# Nanobody substitutions against an SMI1/KNR4 family protein

The target is an SMI1/KNR4 family protein from Bacillales.

Target sequence: MIFEKISFYPGKITYEDFDIDINKPLDFEDDGLKEDMFKVQYPDNFILDIGWYSGVNKFNIYIIKDFDWDNPIKKTECDLVDLYSKTETYAVYIRDLLSN

Starting nanobody, numbered sequentially along the chain: EVQLVESGGGLVQPGGSLRLSCAASGRGFSIEYMGWFRQAPGKGRELVASISSEVGVTYYPDSVEGRFTISRDNAKRMVYLQMNSLRAEDTAVYYCAAVVRIRGRIPSAYWGQGTQVTVSS

The two are predicted to dock like this:
Amino acid sequence: MIFEKISFYPGKITYEDFDIDINKPLDFEDDGLKEDMFKVQYPDNFILDIGWYSGVNKFNIYIIKDFDWDNPIKKTECDLVDLYSKTETYAVYIRDLLSN
Amino acid sequence: EVQLVESGGGLVQPGGSLRLSCAASGRGFSIEYMGWFRQAPGKGRELVASISSEVGVTYYPDSVEGRFTISRDNAKRMVYLQMNSLRAEDTAVYYCAAVVRIRGRIPSAYWGQGTQVTVSS
Repeated sequence: MIFEKISFYPGKITYEDFDIDINKPLDFEDDGLKEDMFKVQYPDNFILDIGWYSGVNKFNIYIIKDFDWDNPIKKTECDLVDLYSKTETYAVYIRDLLSN
Repeated sequence: EVQLVESGGGLVQPGGSLRLSCAASGRGFSIEYMGWFRQAPGKGRELVASISSEVGVTYYPDSVEGRFTISRDNAKRMVYLQMNSLRAEDTAVYYCAAVVRIRGRIPSAYWGQGTQVTVSS
């Protein structure tokens, strides 16, 4: 699992369908590249949401509150090479928010 | 198109219980999260319970934790809110919400029309 060394505490992984080979160049036709790849549900109704969007050929990482994808708390786009580090940054960001 | 219909609201005495139900209908979508929100007169809409569809992880704010329980029946596309030990401050219109995914789009939240819960002597 690509994120196995990242702590998502106090969130809980609620969806994980990350079925791509990260050691090979991305094939944009790969069925594993999809909008619903990884989700973590947190207290206070925060959600970390990661997926691939073929319109821009990028991963998108969202922090969402109260189900409002139209107005995310944070959002970024990235290539595979940056995905791990940006995901870790976002997980830390949510943890810090919840710690006050 | 996704349609959510709430039921089960009503008038109840303090300390009483109610069970709210929400039915999701429509086709061409998957539900990722469901939740119950409430809105008292003159106030914003606030979350009172949420549940993830696949894993069943739940979250509650402190104001209702221990008193309210969200549950779901995936086969019936239903979500429920069991409300116990009701208080006057729980009086509000209760809305069901569902986060759905349609291929090629970001997730979207859909809302029911609401069901009134009134806690009064």

All structures and binding outcomes here are computed predictions, not measurements.

## Tyr59Trp

Problem: Is the binder's Tyr59Trp substitution predicted to enhance binding?

Solution: No, predicted binding is essentially unaltered. In CDR2, tryptophan keeps tyrosine's contacts with target Gln41, Tyr42 and Pro43 and reaches Lys12, but loses the hydrogen bond to Gln41's backbone. These changes may cancel, and the starting design remains the current lead.

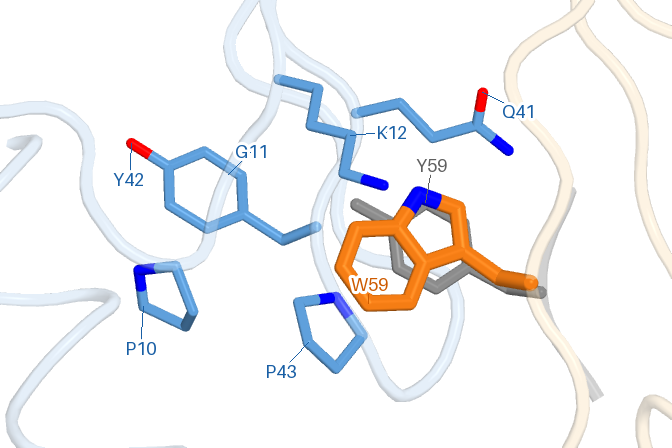
Tyr59Trp near target Lys12, Gln41, Tyr42 and Pro43, with the old side chain gray, the new one orange and target residues blue. The close-ups each come from a single predicted structure, whose polar contacts are dashed; the description keeps to bonds found in a majority of the models.

## Ser30Arg

Problem: Does Ser30Arg make the binder hold the target better in the model?

Solution: Yes, predicted binding goes up. This CDR1 serine makes no lasting contact, whereas arginine forms a salt bridge with target Asp36. The bridge apparently outweighs repulsion from the target's nearby Lys39. This mutant becomes the current lead.

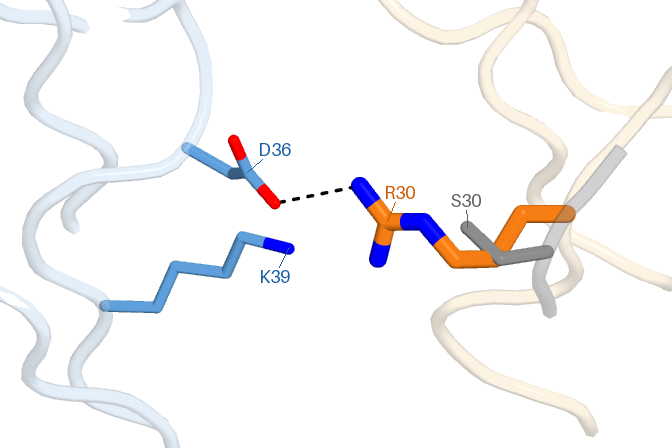
Ser30Arg with target Asp36 and Lys39.

## Arg105Asn and Pro107His

Problem: Is predicted binding tighter, looser or the same with Arg105Asn and Pro107His?

Solution: Looser, so both are dropped. In CDR3, position 105 trades a glancing contact with target Tyr53 for one with Glu35. Proline rests against target Trp69, while histidine only grazes Trp69 and Phe67. Binder Arg101 switches its salt bridge from target Asp49 to Asp36, and binder Ser108 gains hydrogen bonds. Losing proline's rigidity and fit may matter, but neither substitution is tested alone.

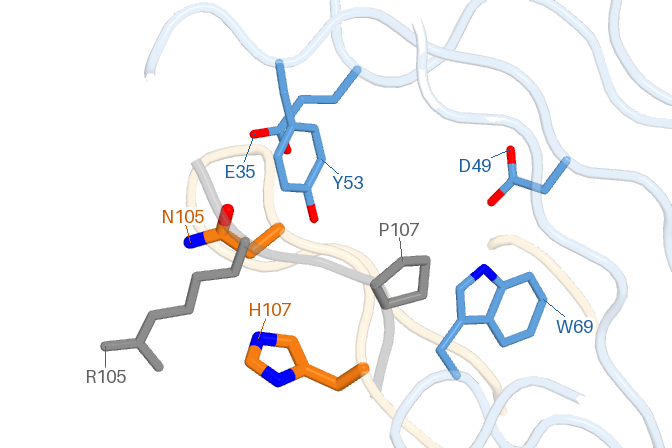
Arg105Asn and Pro107His with target Glu35, Asp49, Tyr53 and Trp69.

## Tyr59Phe

Problem: How would Tyr59Phe change the modelled interaction?

Solution: It would strengthen it, and this mutant becomes the current lead. By this stage, the CDR2 tyrosine lies against target Pro43 without its earlier hydrogen bond, and phenylalanine keeps that contact. Shedding an unpaired hydroxyl may help, though the contacts show no clear cause.

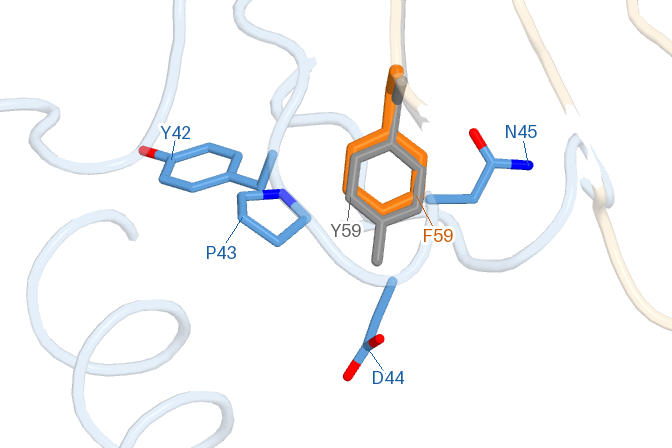
Tyr59Phe beside target Tyr42, Pro43, Asp44 and Asn45.

## Tyr33Phe

Problem: Is Tyr33Phe expected to enhance binding?

Solution: No, it greatly reduces predicted binding and is discarded. The CDR1 ring still meets target Lys39, Gln41, Ile47 and Phe67, but its hydrogen bond and packing with Thr14 disappear. Only a hydroxyl is removed, so that group probably anchors the ring to this target strand.

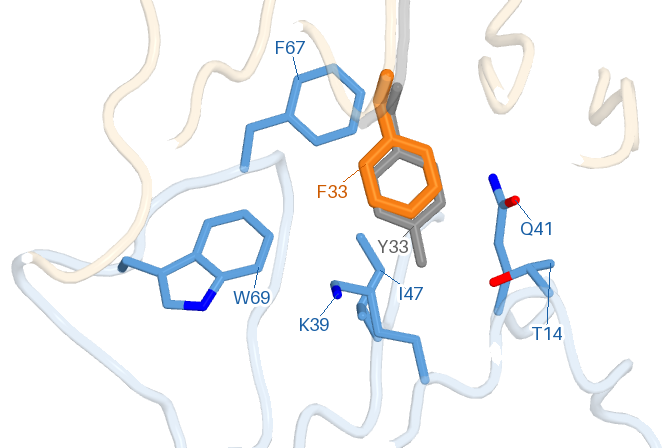
Tyr33Phe among target Thr14, Lys39, Gln41, Ile47 and Phe67.

## Val55Lys and Ile106Tyr

Problem: Do Val55Lys and Ile106Tyr improve predicted binding?

Solution: Yes, it goes up, and both enter the current lead. In CDR2, the longer lysine keeps valine's contact with target Thr14 and extends to Ile13. In CDR3, tyrosine gives up isoleucine's contact with target Tyr53, retains Trp69, and both touches and hydrogen-bonds to Asp70. This comparison alone cannot divide the credit.

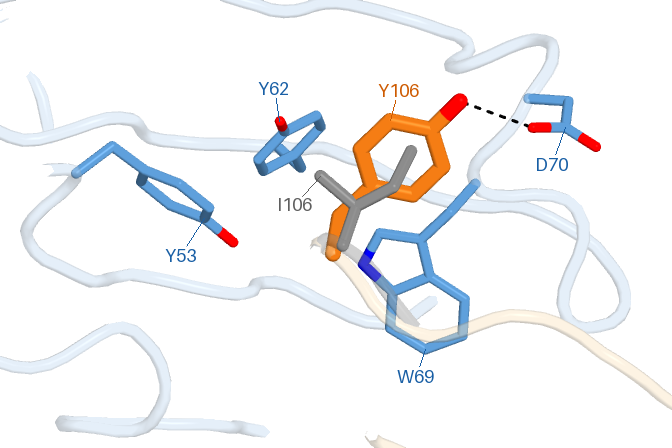
Ile106Tyr with target Tyr53, Trp69 and Asp70.

## Gly56Asp

Problem: What is the predicted verdict on Gly56Asp: tighter, looser or the same?

Solution: About the same. Neither residue at this CDR2 position engages the target consistently, so the added charge presumably has little to act on. Glycine stays.

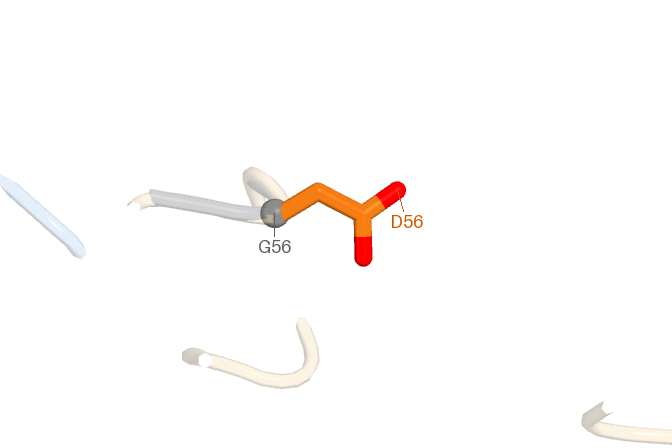
Gly56Asp, with no target residue close enough to draw.

## Ser52Asn and Gly104Asn

Problem: How would Ser52Asn and Gly104Asn alter the computed interaction?

Solution: They would weaken it greatly, and neither is kept. In CDR2, Asn52 replaces serine's packing against target Thr14 with a hydrogen bond to that residue's backbone. In CDR3, position 104 goes from brushing target Glu35 to bonding with it through the binder's backbone. However, binder Tyr33 loses target Gln41, and binder Lys55 loses Ile13 and Thr14. The new bonds apparently cannot offset the disturbed fit.

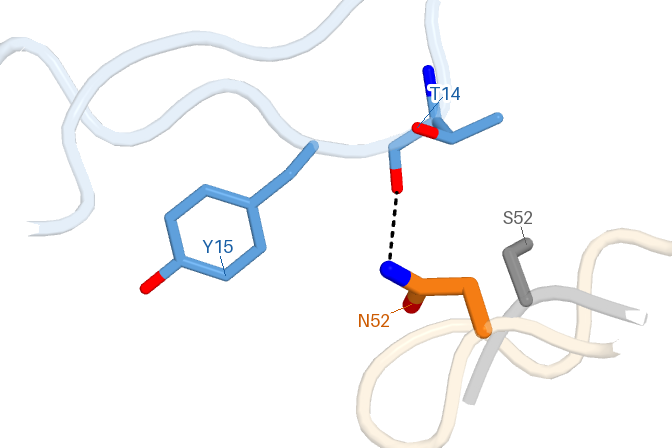
Ser52Asn beside target Thr14 and Tyr15.

## Arg105Leu

Problem: Does Arg105Leu enhance binding in the prediction?

Solution: No, predicted binding is about unchanged, and arginine stays. Both side chains merely skim target Glu35 and Tyr53, suggesting that this CDR3 position is too peripheral for its charge to matter much.

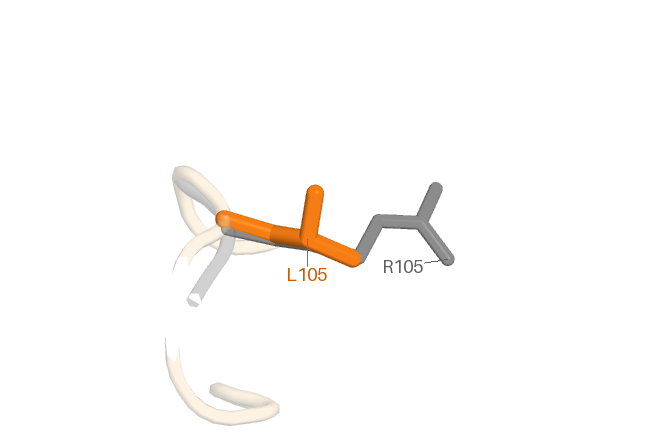
Arg105Leu, with no target residue within drawing range.

## Val99Leu and Gly104Tyr

Problem: Should Val99Leu and Gly104Tyr make the modelled binder hold better?

Solution: No, it is predicted to bind far worse, so both CDR3 substitutions are dropped. Leucine meets target Phe67 and Trp69 as valine does, and tyrosine, like glycine, hardly reaches Glu35. Elsewhere, binder Tyr33 loses target Lys39, and binder Lys55 loses Ile13. Extra bulk at either site may unsettle the interface.

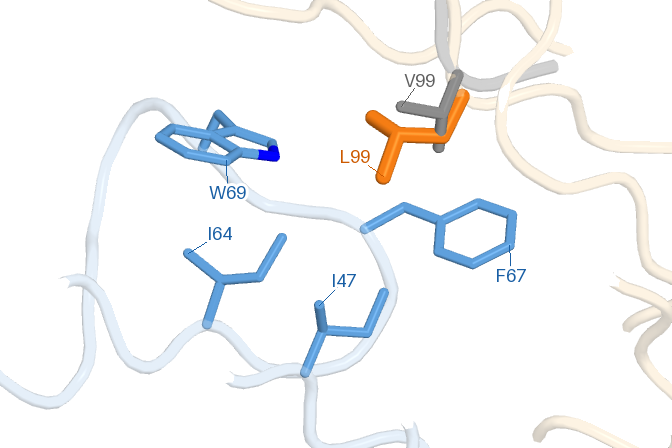
Val99Leu near target Ile47, Ile64, Phe67 and Trp69.

## Tyr106Ile

Problem: Does Tyr106Ile leave predicted binding tighter, looser or the same?

Solution: About the same, so tyrosine stays. Restoring the CDR3 isoleucine exchanges target Asp70, hydrogen bond included, for Tyr53 while preserving Trp69. Because undoing Ile106Tyr costs little, Val55Lys probably supplies most of their joint gain.

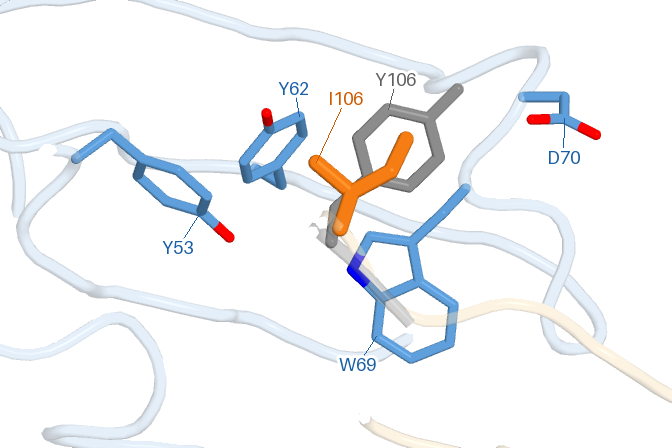
Tyr106Ile with target Tyr53, Trp69 and Asp70.

## Val99Phe

Problem: What would Val99Phe do to the modelled interaction?

Solution: It would weaken it sharply, so valine stays. The CDR3 phenylalanine still touches target Phe67 and Trp69, but binder Phe37 loses target Asp66, and binder Ala97 loses Phe67. The large ring likely props this target loop away from the nanobody.

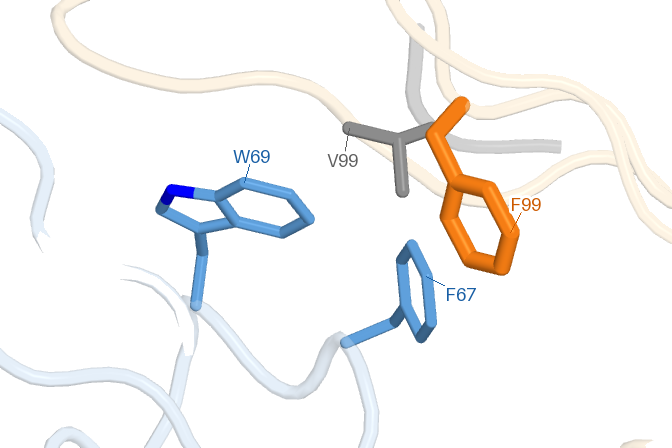
Val99Phe against target Phe67 and Trp69.

## Gly35Ser

Problem: Is Gly35Ser predicted to enhance binding?

Solution: No, it reduces predicted binding and is set aside. The CDR1 glycine scarcely touches target Phe67. Serine makes fuller contact, but binder Ala97 loses its own contact with that ring. Glycine's lack of a side chain seems to leave room that Phe67 needs.

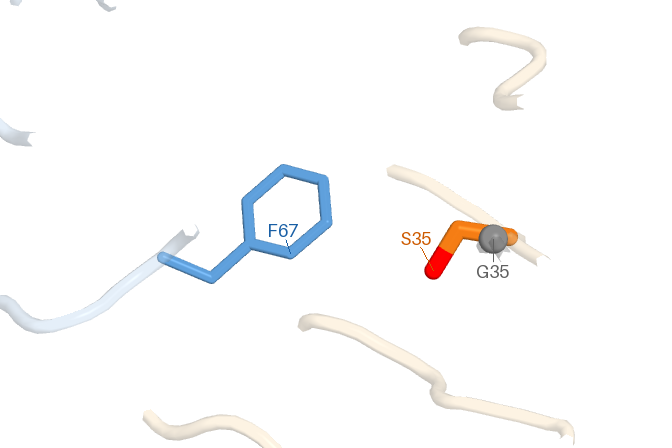
Gly35Ser beside target Phe67.

## Glu32Met and Val99Met

Problem: Do Glu32Met and Val99Met give better computed binding?

Solution: No, it is predicted to be much worse, and neither is kept. In CDR1, Met32 touches target Glu35, escaping glutamate's repulsion from Asp36 but forfeiting its salt bridge with Lys39. In CDR3, Met99 retains target Phe67 and Trp69. The binder settles in a different position, with its Arg30 moving from target Asp36 to Glu35 and its Tyr33 leaving Thr14. Lost charge pairing, added bulk or both could be responsible.

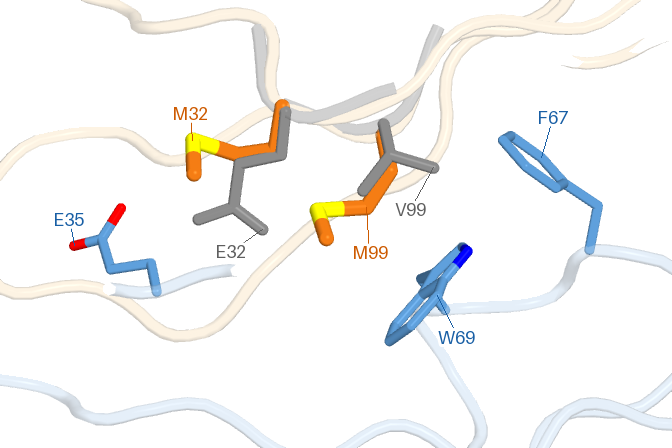
Glu32Met and Val99Met with target Glu35, Phe67 and Trp69, the old binder overlaid on the new pose.

## Val57Ile

Problem: Tighter, looser or the same: what is predicted for Val57Ile?

Solution: Roughly the same, and valine stays. Both CDR2 residues lie against target Lys12 and Thr14, though binder Lys55 loses Ile13 in the mutant. The extra carbon appears tolerated but finds no new partner.

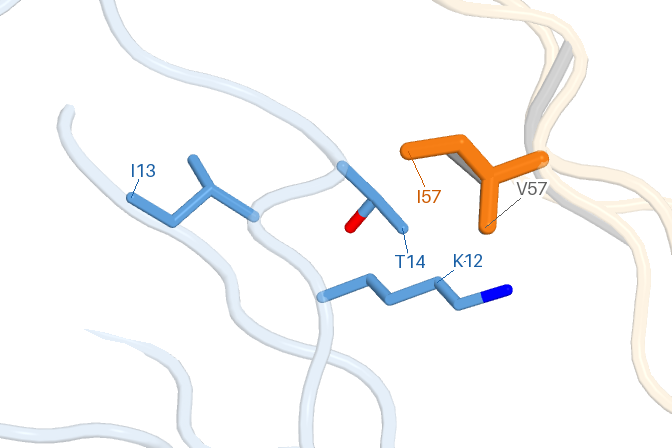
Val57Ile along target Lys12, Ile13 and Thr14.

## Gly35Ile

Problem: How is Gly35Ile expected to change the interaction?

Solution: It is expected to weaken it greatly, so glycine stays. Isoleucine turns this faint CDR1 contact with target Phe67 into a firm one, and binder Leu47 also reaches the ring. Yet binder Tyr33 and Ala97 lose Phe67, and binder Phe37 loses target Asp66. The penalty exceeds serine's, consistent with a larger side chain crowding Phe67 out of place.

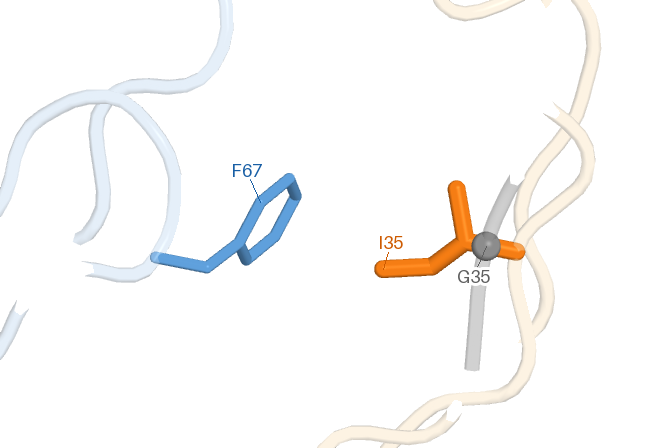
Gly35Ile beside target Phe67.

## Gly104Arg and Pro107Thr

Problem: Do Gly104Arg and Pro107Thr enhance modelled binding?

Solution: No, they reduce it, and both CDR3 substitutions are dropped. Arginine, like glycine, only grazes target Glu35, while threonine keeps proline's contact with Trp69. Binder Arg101 gains a salt bridge with target Asp36, but binder Tyr106 loses Trp69 and Asp70. Replacing either glycine or proline could reshape the loop.

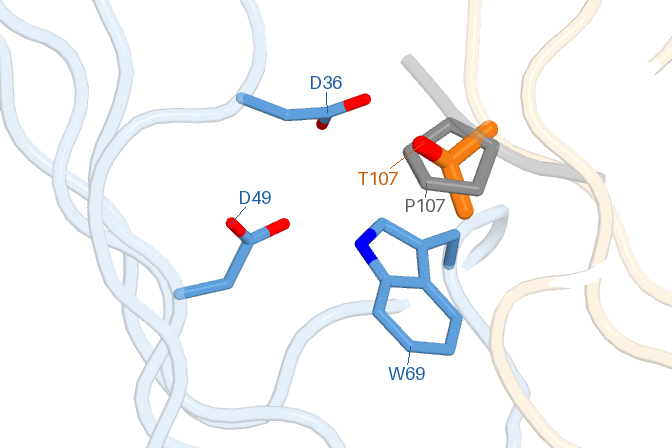
Pro107Thr with target Asp36, Asp49 and Trp69.

## Arg30Phe and Ser52Gly

Problem: Are Arg30Phe and Ser52Gly predicted to make the nanobody bind better?

Solution: No, predicted binding falls steeply, and neither is kept. CDR1 loses its salt bridge with target Asp36, CDR2 loses serine's contact with Thr14, and neither replacement finds a stable partner. Binder Tyr33 also loses target Gln41, and binder Lys55 loses Ile13 and Thr14. Both substitutions plausibly contribute.

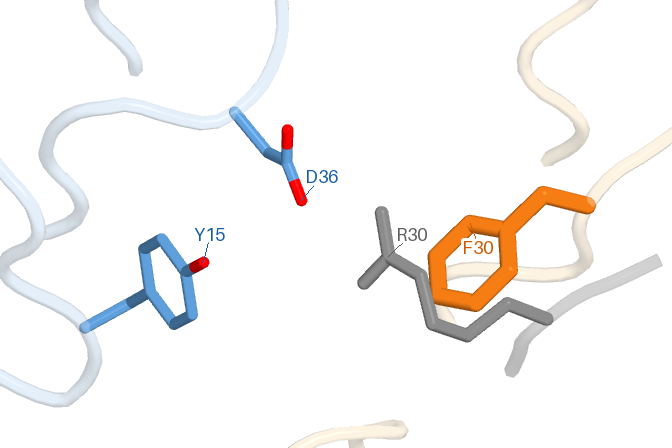
Arg30Phe near target Tyr15 and Asp36.

## The final design

The best design carries Ser30Arg, Val55Lys, Tyr59Phe and Ile106Tyr. It is predicted to bind far better than the starting nanobody, with a confidently modelled interface.

Final sequence: EVQLVESGGGLVQPGGSLRLSCAASGRGFRIEYMGWFRQAPGKGRELVASISSEKGVTFYPDSVEGRFTISRDNAKRMVYLQMNSLRAEDTAVYYCAAVVRIRGRYPSAYWGQGTQVTVSS

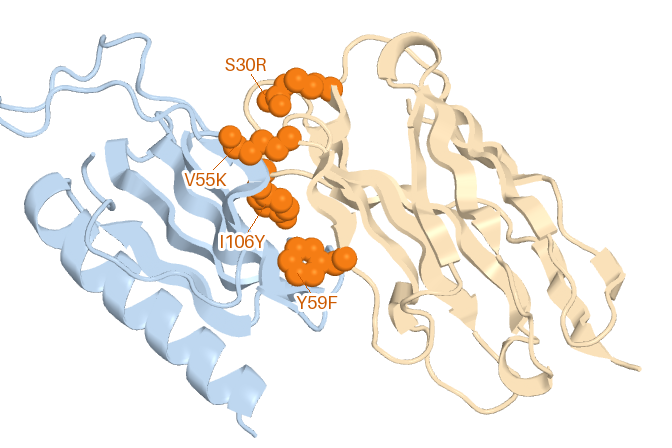
The final complex, with the target pale blue, the binder pale orange and side chains that differ from the start as orange spheres.

## What this target wants

Around target Phe67 and Trp69, the predictions favor compact binder residues: Gly35, Ala97, Val99 and Pro107, with framework Phe37 alongside. Enlarging position 35 or 99 is best avoided, even when the new side chain makes contact. Position 106 accepts either tyrosine or isoleucine against Trp69.

Along the target's strands, the predictions favor binder Tyr33 with its hydroxyl bonded to Thr14, a long lysine at 55 reaching Ile13, and phenylalanine at 59 against Pro43. They also favor complementary charges, with binder Arg30 facing target Asp36 and binder Glu32 facing Lys39.

Keeping binder Glu32, Ser52, Gly104 and Pro107 is the cautious choice, although the evidence comes only from paired substitutions. The single changes at 56, 57 and 105 make little predicted difference. Overall, the predictions favor new contacts that leave the existing fit around target Thr14 and Phe67 intact.